User: The target is a HIT family protein from an Erysipelotrichia bacterium.

Target sequence: MCVFCSIIKGDIPTNLVYEDDVVIAILDISQATKGHTLVIPKKHYVNIYDVEEETLKHMIAVCKKMAILLTDRLNADGCNIVSNNNEAAGQAVGHIHFHVIPRYVGDDYYIRGQVHDYDLKEILAKITK

Starting minibinder sequence: SLERDFTPAERREIRRLLRELPPEHRREFLRVLRRAKRNGDYDEASFIFVARYVFAVFMQRIQ

This is the structural model for those sequences.
Amino acid sequence: MCVFCSIIKGDIPTNLVYEDDVVIAILDISQATKGHTLVIPKKHYVNIYDVEEETLKHMIAVCKKMAILLTDRLNADGCNIVSNNNEAAGQAVGHIHFHVIPRYVGDDYYIRGQVHDYDLKEILAKITK
Amino acid sequence: SLERDFTPAERREIRRLLRELPPEHRREFLRVLRRAKRNGDYDEASFIFVARYVFAVFMQRIQ
């Protein structure tokens, strides 16, 4: 059993933003930015690889609702939607969830990728074969 | 009672969290943890995560 399952069962408290028959949306405890929200399916799936497609479609639709709500109510300037799948991507709880992270000009939340000289032809051949 | 309800590692973490929690909230905190333990099937690491999560919720609501 994981912490999200216990929240969904009503056994531990949380800060609920939205709920329907398929998902809940709760405030993330860390608040990477003001309003940082998690969208979580009520059924326990581990990551994007094992979630049912209809549940996944519903989760992203709710992420859109949250992004609009958070932007309107908190005057956000942008929004990131993030899915961390497995430990290498920083997944801490083994129950799939999407982060909806409101962004504000001048905030301290940072996403940075490095540029590499990978062989795109080689990579494409591996993916498409 | 902690001995009956929690493993040694769980008790160590719960005691650590209790030291940081204002005394007036400790009984409710423990009641929530006991309910979660009774109603869930956790391994030790997962329950320690639950305890930390519940602690964080309590601390935010106090502030």
């Amino acid at each position: 059993m994981c912490v999200f399952c216990s929240i969904i069962k009503g056994d531990i408290p949380t800060n609920l933003v939205y709920e329907d028959d398929v998902v809940i949306a709760i405030l993330d405890i860390s608040q990477a930015t003001k309003g940082h929200t998690l969208v979580i399916p009520k059924k326990h799936y581990v990551n994007i690889y094992d979630v049912e497609e209809e549940t996944l479609k519903h989760m992203i639709a709710v992420c859109k609702k949250m992004a609009i709500l958070l932007t309107d109510r908190l005057n956000a300037d942008g929004c990131n939607i993030v899915s961390n799948n497995n430990e290498a991507a920083g997944q801490a709880v083994g129950h799939i969830h999407f982060h909806v992270i409101p962004r504000y000009v001048g905030d301290d939340y940072y996403i940075r990728g490095q540029v590499h000289d990978y062989d795109l032809k080689e990579i494409l051949a591996k993916i498409t074969k | 009672s902690l001995e009956r309800d929690f493993t040694p590692a769980e008790r160590r973490e719960i005691r650590r969290l209790l030291r940081e929690l204002p005394p007036e909230h400790r009984r409710e905190f423990l009641r929530v943890l006991r309910r979660a333990k009774r109603n869930g099937d956790y391994d030790e690491a997962s329950f320690i995560f639950v305890a930390r999560y519940v602690f964080a919720v309590f601390m935010q609501r106090i502030q």

Expert: All structures and binding effects discussed here are computed, not measured.

User: If a variant changing the binder's alanine 36 to isoleucine were built, would it beat the starting design?

Expert: Probably not; it is predicted to fall short. Ala36, in the binder's second helix, only grazes the target's Asp11 and Ile12. Isoleucine rests against Ile12, but the binder's Val32 loses that residue and its Val57 loses the target's Pro13. The added bulk may displace neighbouring contacts.

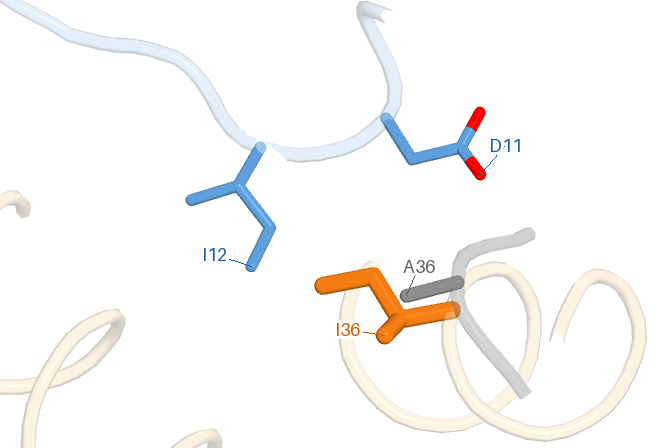
Alanine 36 to isoleucine beside the target's Asp11 and Ile12, with the old side chain gray, the new one orange and target residues blue. In every panel, a dashed line is a polar contact in that particular model; the text counts only contacts that most of the models share.

User: Describe how the variant with tyrosine 53 to leucine binds compared with the starting design.

Expert: It is predicted to bind far more weakly. From the binder's third helix, Tyr53 lies against the target's Val3, Ile7, Ile12 and Ile29 and hydrogen-bonds to Thr14. With leucine, no reliable bound arrangement emerges. A shorter side chain probably cannot span this hydrophobic patch.

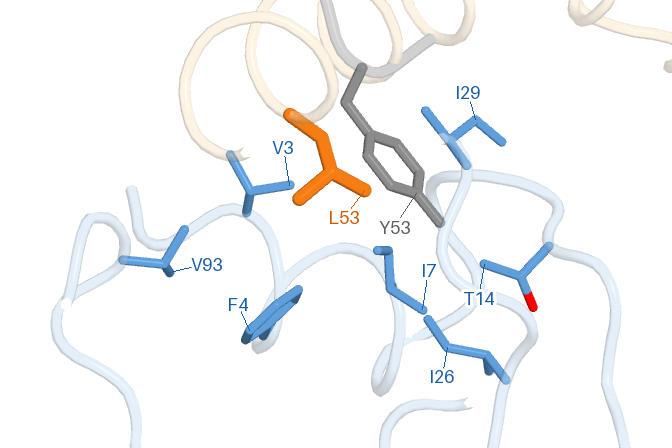
Tyrosine 53 to leucine, with target residues including Val3, Ile7, Thr14 and Ile29.

User: How would you describe the impact of tyrosine 53 to isoleucine?

Expert: Strongly negative, by prediction. The binder's placement is too uncertain to assign new contacts. Isoleucine is hydrophobic but lacks tyrosine's reach and flat ring, so greasiness alone seems insufficient for the patch around the target's Ile7 and Ile12.

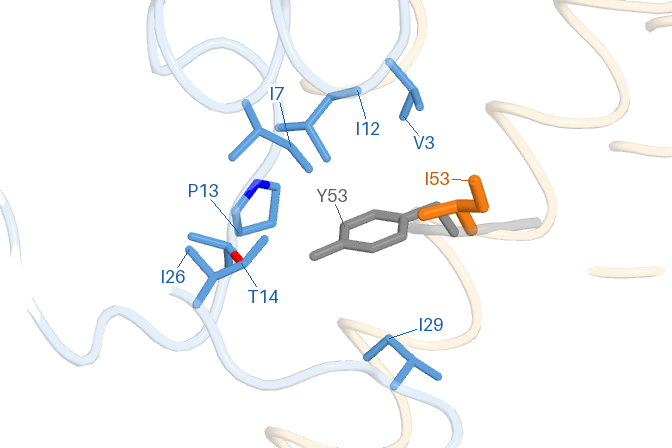
Tyrosine 53 to isoleucine, with target residues including Val3, Ile7, Ile12 and Ile29.

User: Does tyrosine 53 to lysine push affinity up or down?

Expert: Far down, the prediction says, with no dependable picture of the complex. Lysine has length, but it would replace a broad ring with a thin, charged chain among the target's valine and isoleucines, where burying a charge is probably costly.

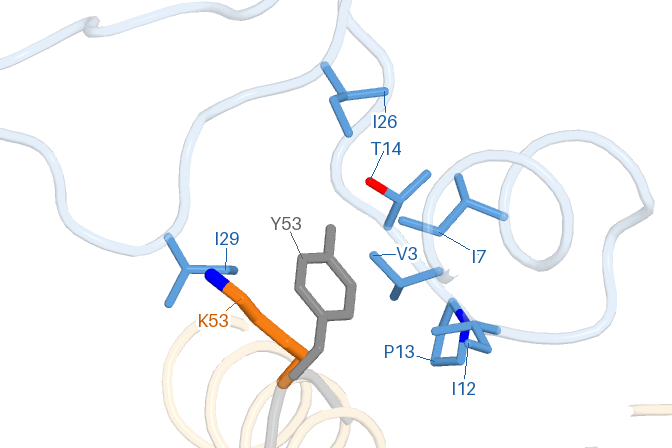
Tyrosine 53 to lysine, with target residues including Val3, Ile7, Ile12 and Ile29.

User: Give me a call on valine 57 to tryptophan: keep, cut or indifferent?

Expert: Keep; predicted binding improves. Val57, in the binder's third helix, touches only the target's Pro13, whereas tryptophan also covers Thr14 and Ile29. The binder's Arg61 loses its hydrogen bond to the target's Thr14 backbone, but the wider packing apparently outweighs that. This becomes the best design so far.

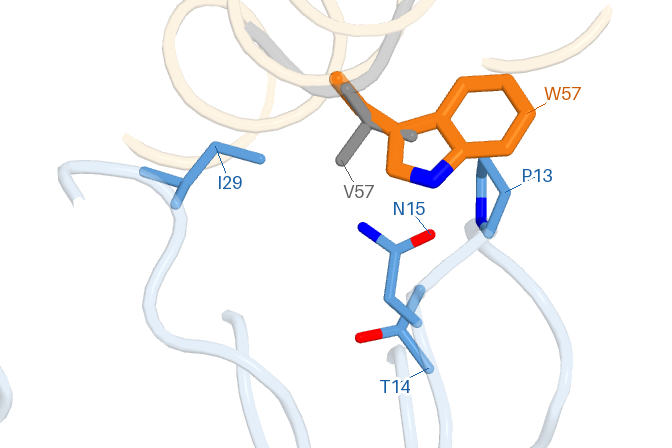
Valine 57 to tryptophan, with the target's Pro13, Thr14, Asn15 and Ile29.

User: Would a variant with arginine 35 to lysine and tyrosine 53 to tryptophan beat the best design so far?

Expert: Probably not; it is expected to bind more weakly. In the binder's second helix, Lys35 touches the target's Asp11 but lacks arginine's hydrogen bond to its backbone. Trp53 keeps the target's Val3, Ile7 and Ile29 and adds Phe4 and Ile26, while giving up Ile12 and the bond to Thr14. The binder's Ala36 picks up Ile12. Either substitution could be responsible for the decline.

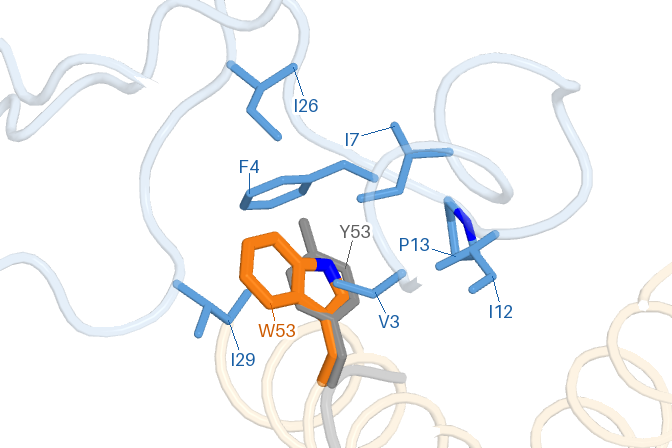
Tyrosine 53 to tryptophan, with target residues including Val3, Phe4, Ile7, Ile26 and Ile29.

User: How does the variant with alanine 36 to valine bind compared with the best design so far?

Expert: More tightly, as modelled, so valine is carried forward with Trp57. It turns alanine's glancing contact into packing against the target's Asp11 and Ile12. The binder's Val32 gains the target's Pro13, Arg35 settles against Asp11, and Tyr42 bonds to the Cys2 backbone. In exchange, the binder's Val50 leaves Ile12, and Asp41 and Tyr53 lose their hydrogen bonds to the target's Met1 and Thr14, respectively. Valine seems to fit a space that isoleucine overfills, though the two were tried in different backgrounds.

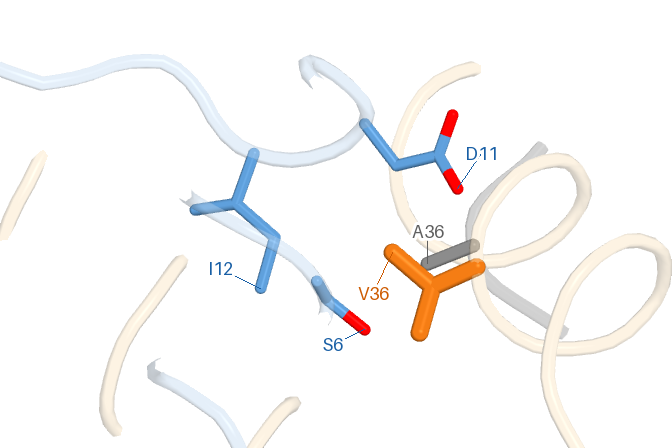
Alanine 36 to valine, with the target's Ser6, Asp11 and Ile12.

User: What is the impact of arginine 35 to glutamine together with tyrosine 42 to arginine?

Expert: Very negative, most likely; the prediction finds no convincing way to dock the binder. Arg35 normally contacts the target's Asp11 and bonds to its backbone. Tyr42, in the binder's loop, lies against the target's Met1 and Cys2 and hydrogen-bonds to the Cys2 backbone and Ser6. Disturbing both sites may be too much, but their shares cannot be separated here.

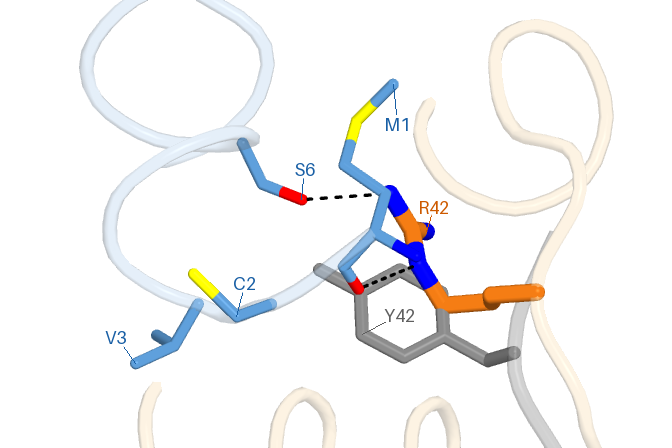
Tyrosine 42 to arginine, with the target's Met1, Cys2, Val3 and Ser6.

User: Do arginine 35 to phenylalanine and tyrosine 53 to phenylalanine together move affinity up or down?

Expert: Sharply down, by prediction, and the bound arrangement is uncertain. Phe35 has neither arginine's charge nor its means of bonding to the target's Asp11 backbone. Phe53 keeps a ring for the hydrophobic patch but loses the hydroxyl. Because they change together, this does not show whether phenylalanine alone would serve at 53.

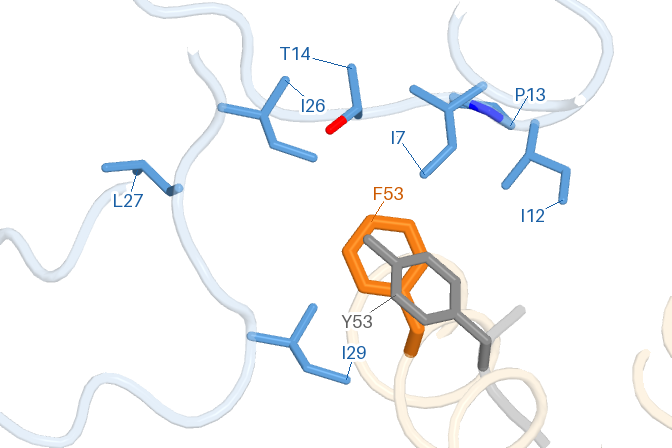
Tyrosine 53 to phenylalanine, with target residues including Ile7, Ile12, Thr14 and Ile29.

User: Keep, cut or indifferent on tyrosine 53 to leucine, now with Val36 and Trp57 in the binder?

Expert: Cut; predicted binding is far worse. Leucine holds the target's Val3 but loses Ile7, Ile12 and Ile29, and the binder's Phe49 comes away from the target's Val3 and Val93. A new bond from the binder's Tyr42 to the target's Val3 backbone does not compensate. Tyr53 already lacks its Thr14 bond in this background, so lost packing is the likelier cause.

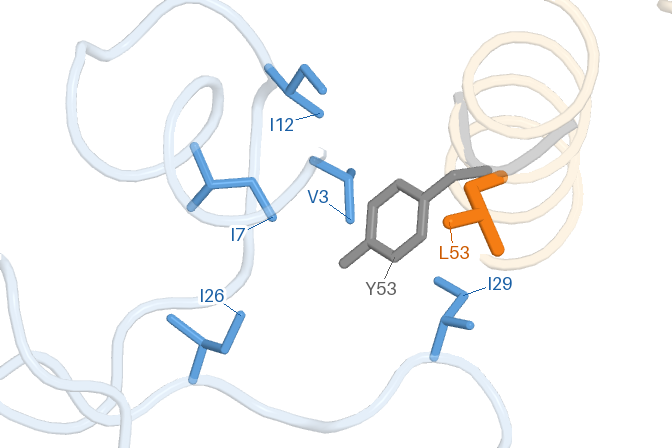
Tyrosine 53 to leucine, with the target's Val3, Ile7, Ile12, Ile26 and Ile29.

User: Would a variant with phenylalanine 49 to valine outdo the best design so far?

Expert: Probably not; weaker binding is expected. Phe49 extends from the binder's third helix to the target's Val3 and Val93, while valine makes no lasting contact. It is hydrophobic too, but apparently too short to reach.

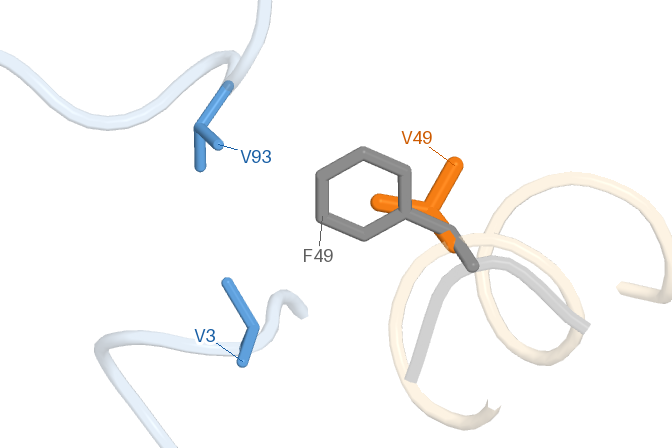
Phenylalanine 49 to valine, with the target's Val3 and Val93.

User: Describe how the variant with asparagine 39 to tyrosine binds.

Expert: More weakly than the best design so far, according to the prediction. Asn39, in the binder's second helix, nestles against the target's Asp11 and hydrogen-bonds to it. Tyrosine loses both interactions, retaining only the bond from its own backbone to the target's Lys9. A compact amide seems better placed to meet the aspartate.

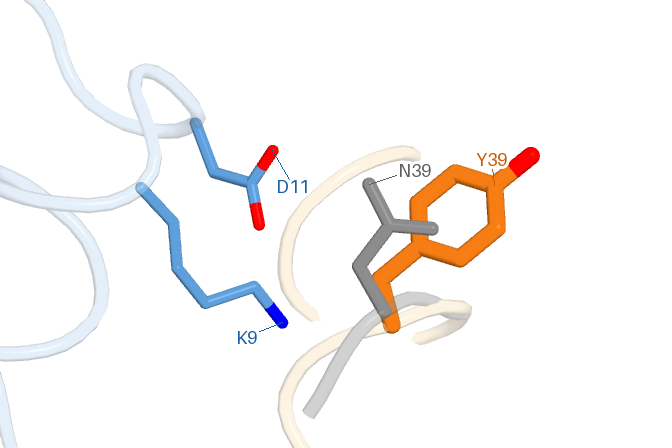
Asparagine 39 to tyrosine, with the target's Lys9 and Asp11.

User: How would you describe the impact of tyrosine 42 to glycine?

Expert: Negative, most likely. Glycine only brushes the target's Met1, giving up tyrosine's packing and its bonds to Cys2 and Ser6. The binder's Val36, Phe47 and Val50 pick up Met1, although Val36 loses the target's Asp11. Those contacts may partly cover for the missing ring, but they cannot replace its hydrogen bonds.

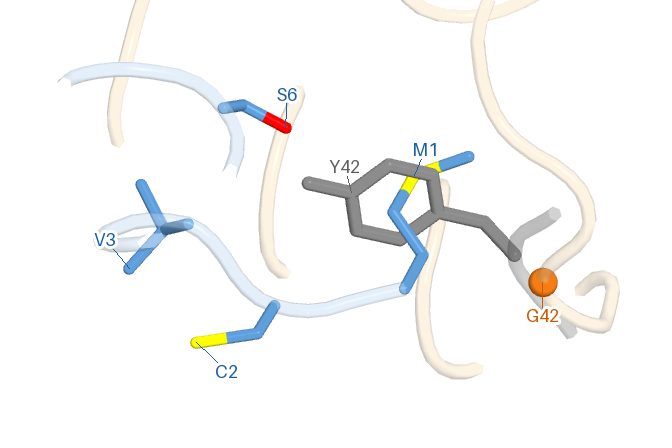
Tyrosine 42 to glycine, with the target's Met1, Cys2, Val3 and Ser6.

User: Does tyrosine 42 to arginine, on its own, push affinity up or down?

Expert: Down, in the prediction. Arginine still touches the target's Met1 and bonds to Ser6, and it adds a bond to the Met1 backbone, but both interactions with Cys2 vanish. Hydrogen bonding alone appears not to replace tyrosine's fit. The decline is milder than when Gln35 accompanies it, suggesting that losing the binder's Arg35 adds to the harm in that pair.

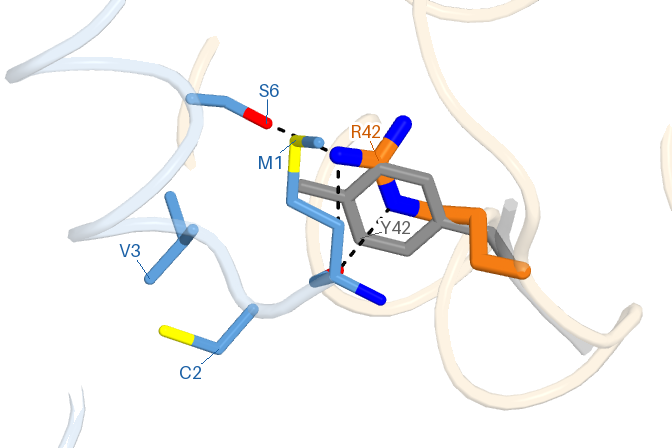
Tyrosine 42 to arginine, with the target's Met1, Cys2, Val3 and Ser6.

User: What is your call on aspartate 41 to tryptophan with alanine 56 to methionine?

Expert: Cut; computed binding worsens greatly. In the binder's loop, Asp41 only skims the target's Met1, while Trp41 makes a backbone-to-backbone bond with it. In the binder's third helix, Met56 touches the target's Ile29 as alanine does. The binder's Tyr42 loses its bond to the target's Cys2 backbone. These modest shifts do not explain so large a drop or single out either substitution.

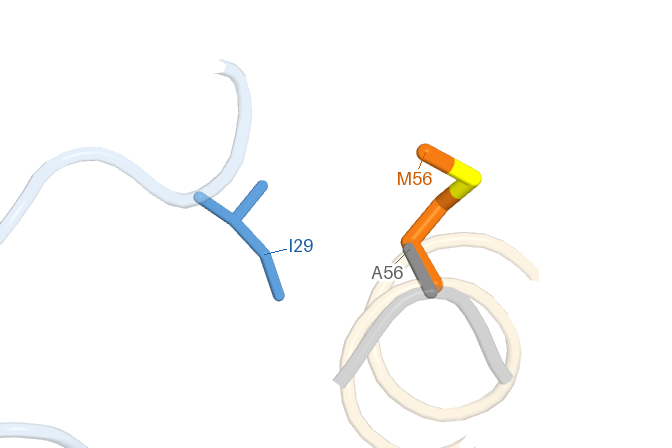
Alanine 56 to methionine, with the target's Ile29.

User: Would a variant with histidine 25 to phenylalanine and glycine 40 to serine beat the best design so far?

Expert: Most likely, yes; it is predicted to bind better, and both substitutions are carried forward. Position 25, in the binder's second helix, has no persistent target contact with either residue. In the loop, Gly40 hardly meets the target's Met1 and Lys9, whereas serine sits against Met1 and hydrogen-bonds to Lys9. That offers a plausible explanation, but neither substitution is tried alone, and Phe25 could act indirectly.

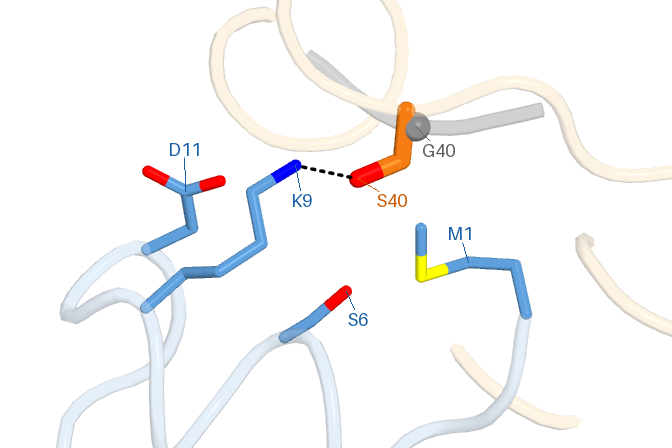
Glycine 40 to serine, with the target's Met1, Ser6, Lys9 and Asp11.

User: How does the variant with tyrosine 42 to tryptophan bind compared with this new best design?

Expert: Far more weakly, as modelled. Tryptophan keeps the packing against the target's Met1 and Cys2 but loses tyrosine's hydrogen bonds to Ser6 and to the backbones of Cys2 and, in this background, Val3. The binder's Val32 also slips off the target's Ile12. The site seems to need ring and hydroxyl together.

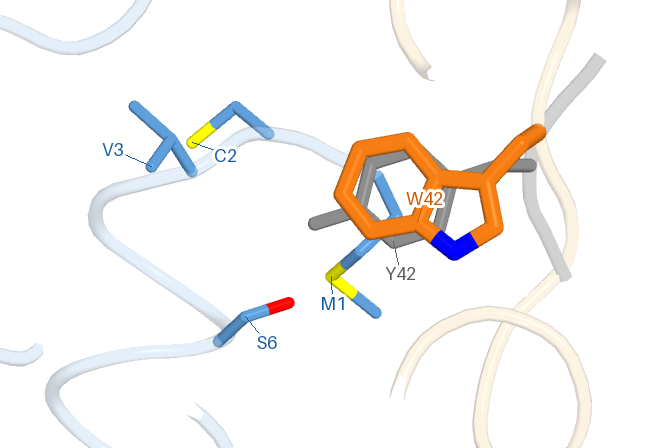
Tyrosine 42 to tryptophan, with the target's Met1, Cys2, Val3 and Ser6.

User: What is the impact of valine 32 to alanine?

Expert: Strongly negative, by prediction. Val32, in the binder's second helix, presses against the target's Ile12 and Pro13. Alanine reaches neither and merely grazes Asp11, probably leaving a gap in the hydrophobic packing.

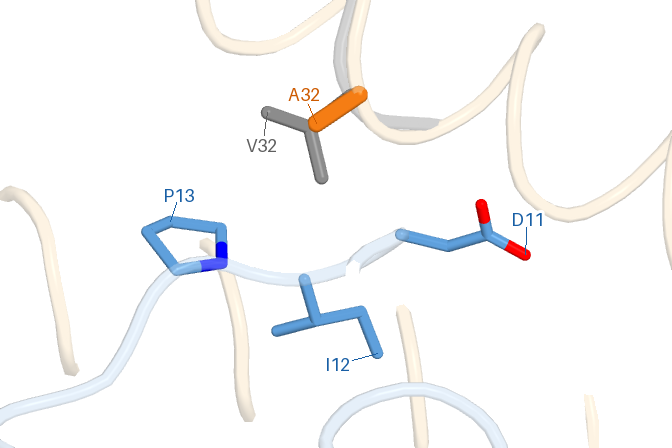
Valine 32 to alanine, with the target's Asp11, Ile12 and Pro13.

User: Does valine 32 to tyrosine move affinity up or down?

Expert: Down, the prediction says, though less than alanine does. Tyrosine keeps the target's Ile12 and Pro13, but the binder's Arg35 loses its bond to the target's Asp11 backbone, and the binder's Val36 loses Asp11 and Ile12. The larger ring may prop this helix away from the target.

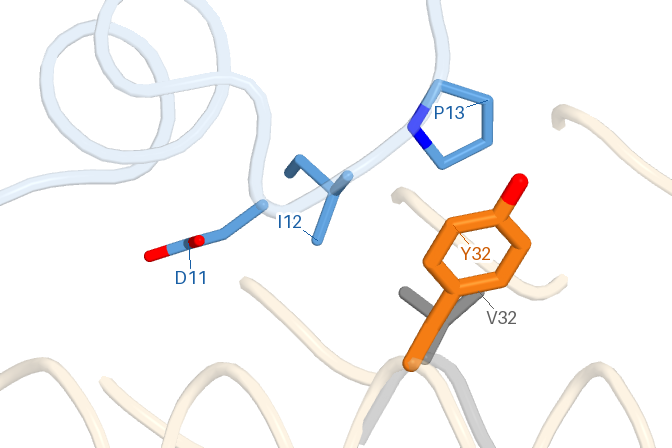
Valine 32 to tyrosine, with the target's Asp11, Ile12 and Pro13.

User: Which design is best overall?

Expert: The one combining histidine 25 to phenylalanine, alanine 36 to valine, glycine 40 to serine and valine 57 to tryptophan. It is predicted to bind far better than the starting design, with a confidently modelled interface.

Final sequence: SLERDFTPAERREIRRLLRELPPEFRREFLRVLRRVKRNSDYDEASFIFVARYVFAWFMQRIQ

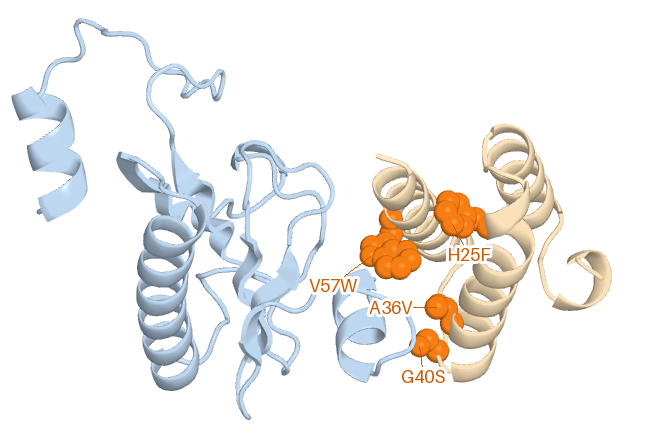
The whole final complex, with the target pale blue, the binder pale orange and side chains that differ from the start as orange spheres.

User: What does this target want from a binder?

Expert: The predictions favor broad aromatic side chains along the binder's third helix. Tyr53 spans the target's Val3, Ile7, Ile12 and Ile29, Phe49 reaches Val3 and Val93, and Trp57 covers Pro13, Thr14 and Ile29. The binder's small Val50, Val54 and Ala56 fill in around them.

On the second helix, they favor closely fitting valines at 32 and 36, against the target's stretch from Asp11 to Pro13. The binder's Arg35 and Asn39 supply hydrogen bonds to Asp11, although Arg35 is never changed alone. In the loop, they favor Tyr42, which combines packing with hydrogen bonds to the target's first few residues. The binder's Ser40 adds a bond to the target's Lys9, but its predicted benefit is seen only alongside Phe25.

They argue against leucine, isoleucine or lysine at 53, shrinking 32 or 49, oversized residues at 32, 36 or 39, replacing Tyr42, and pairing Trp41 with Met56. Added bulk is favored where it reaches more of the target while leaving the neighbouring packing largely intact.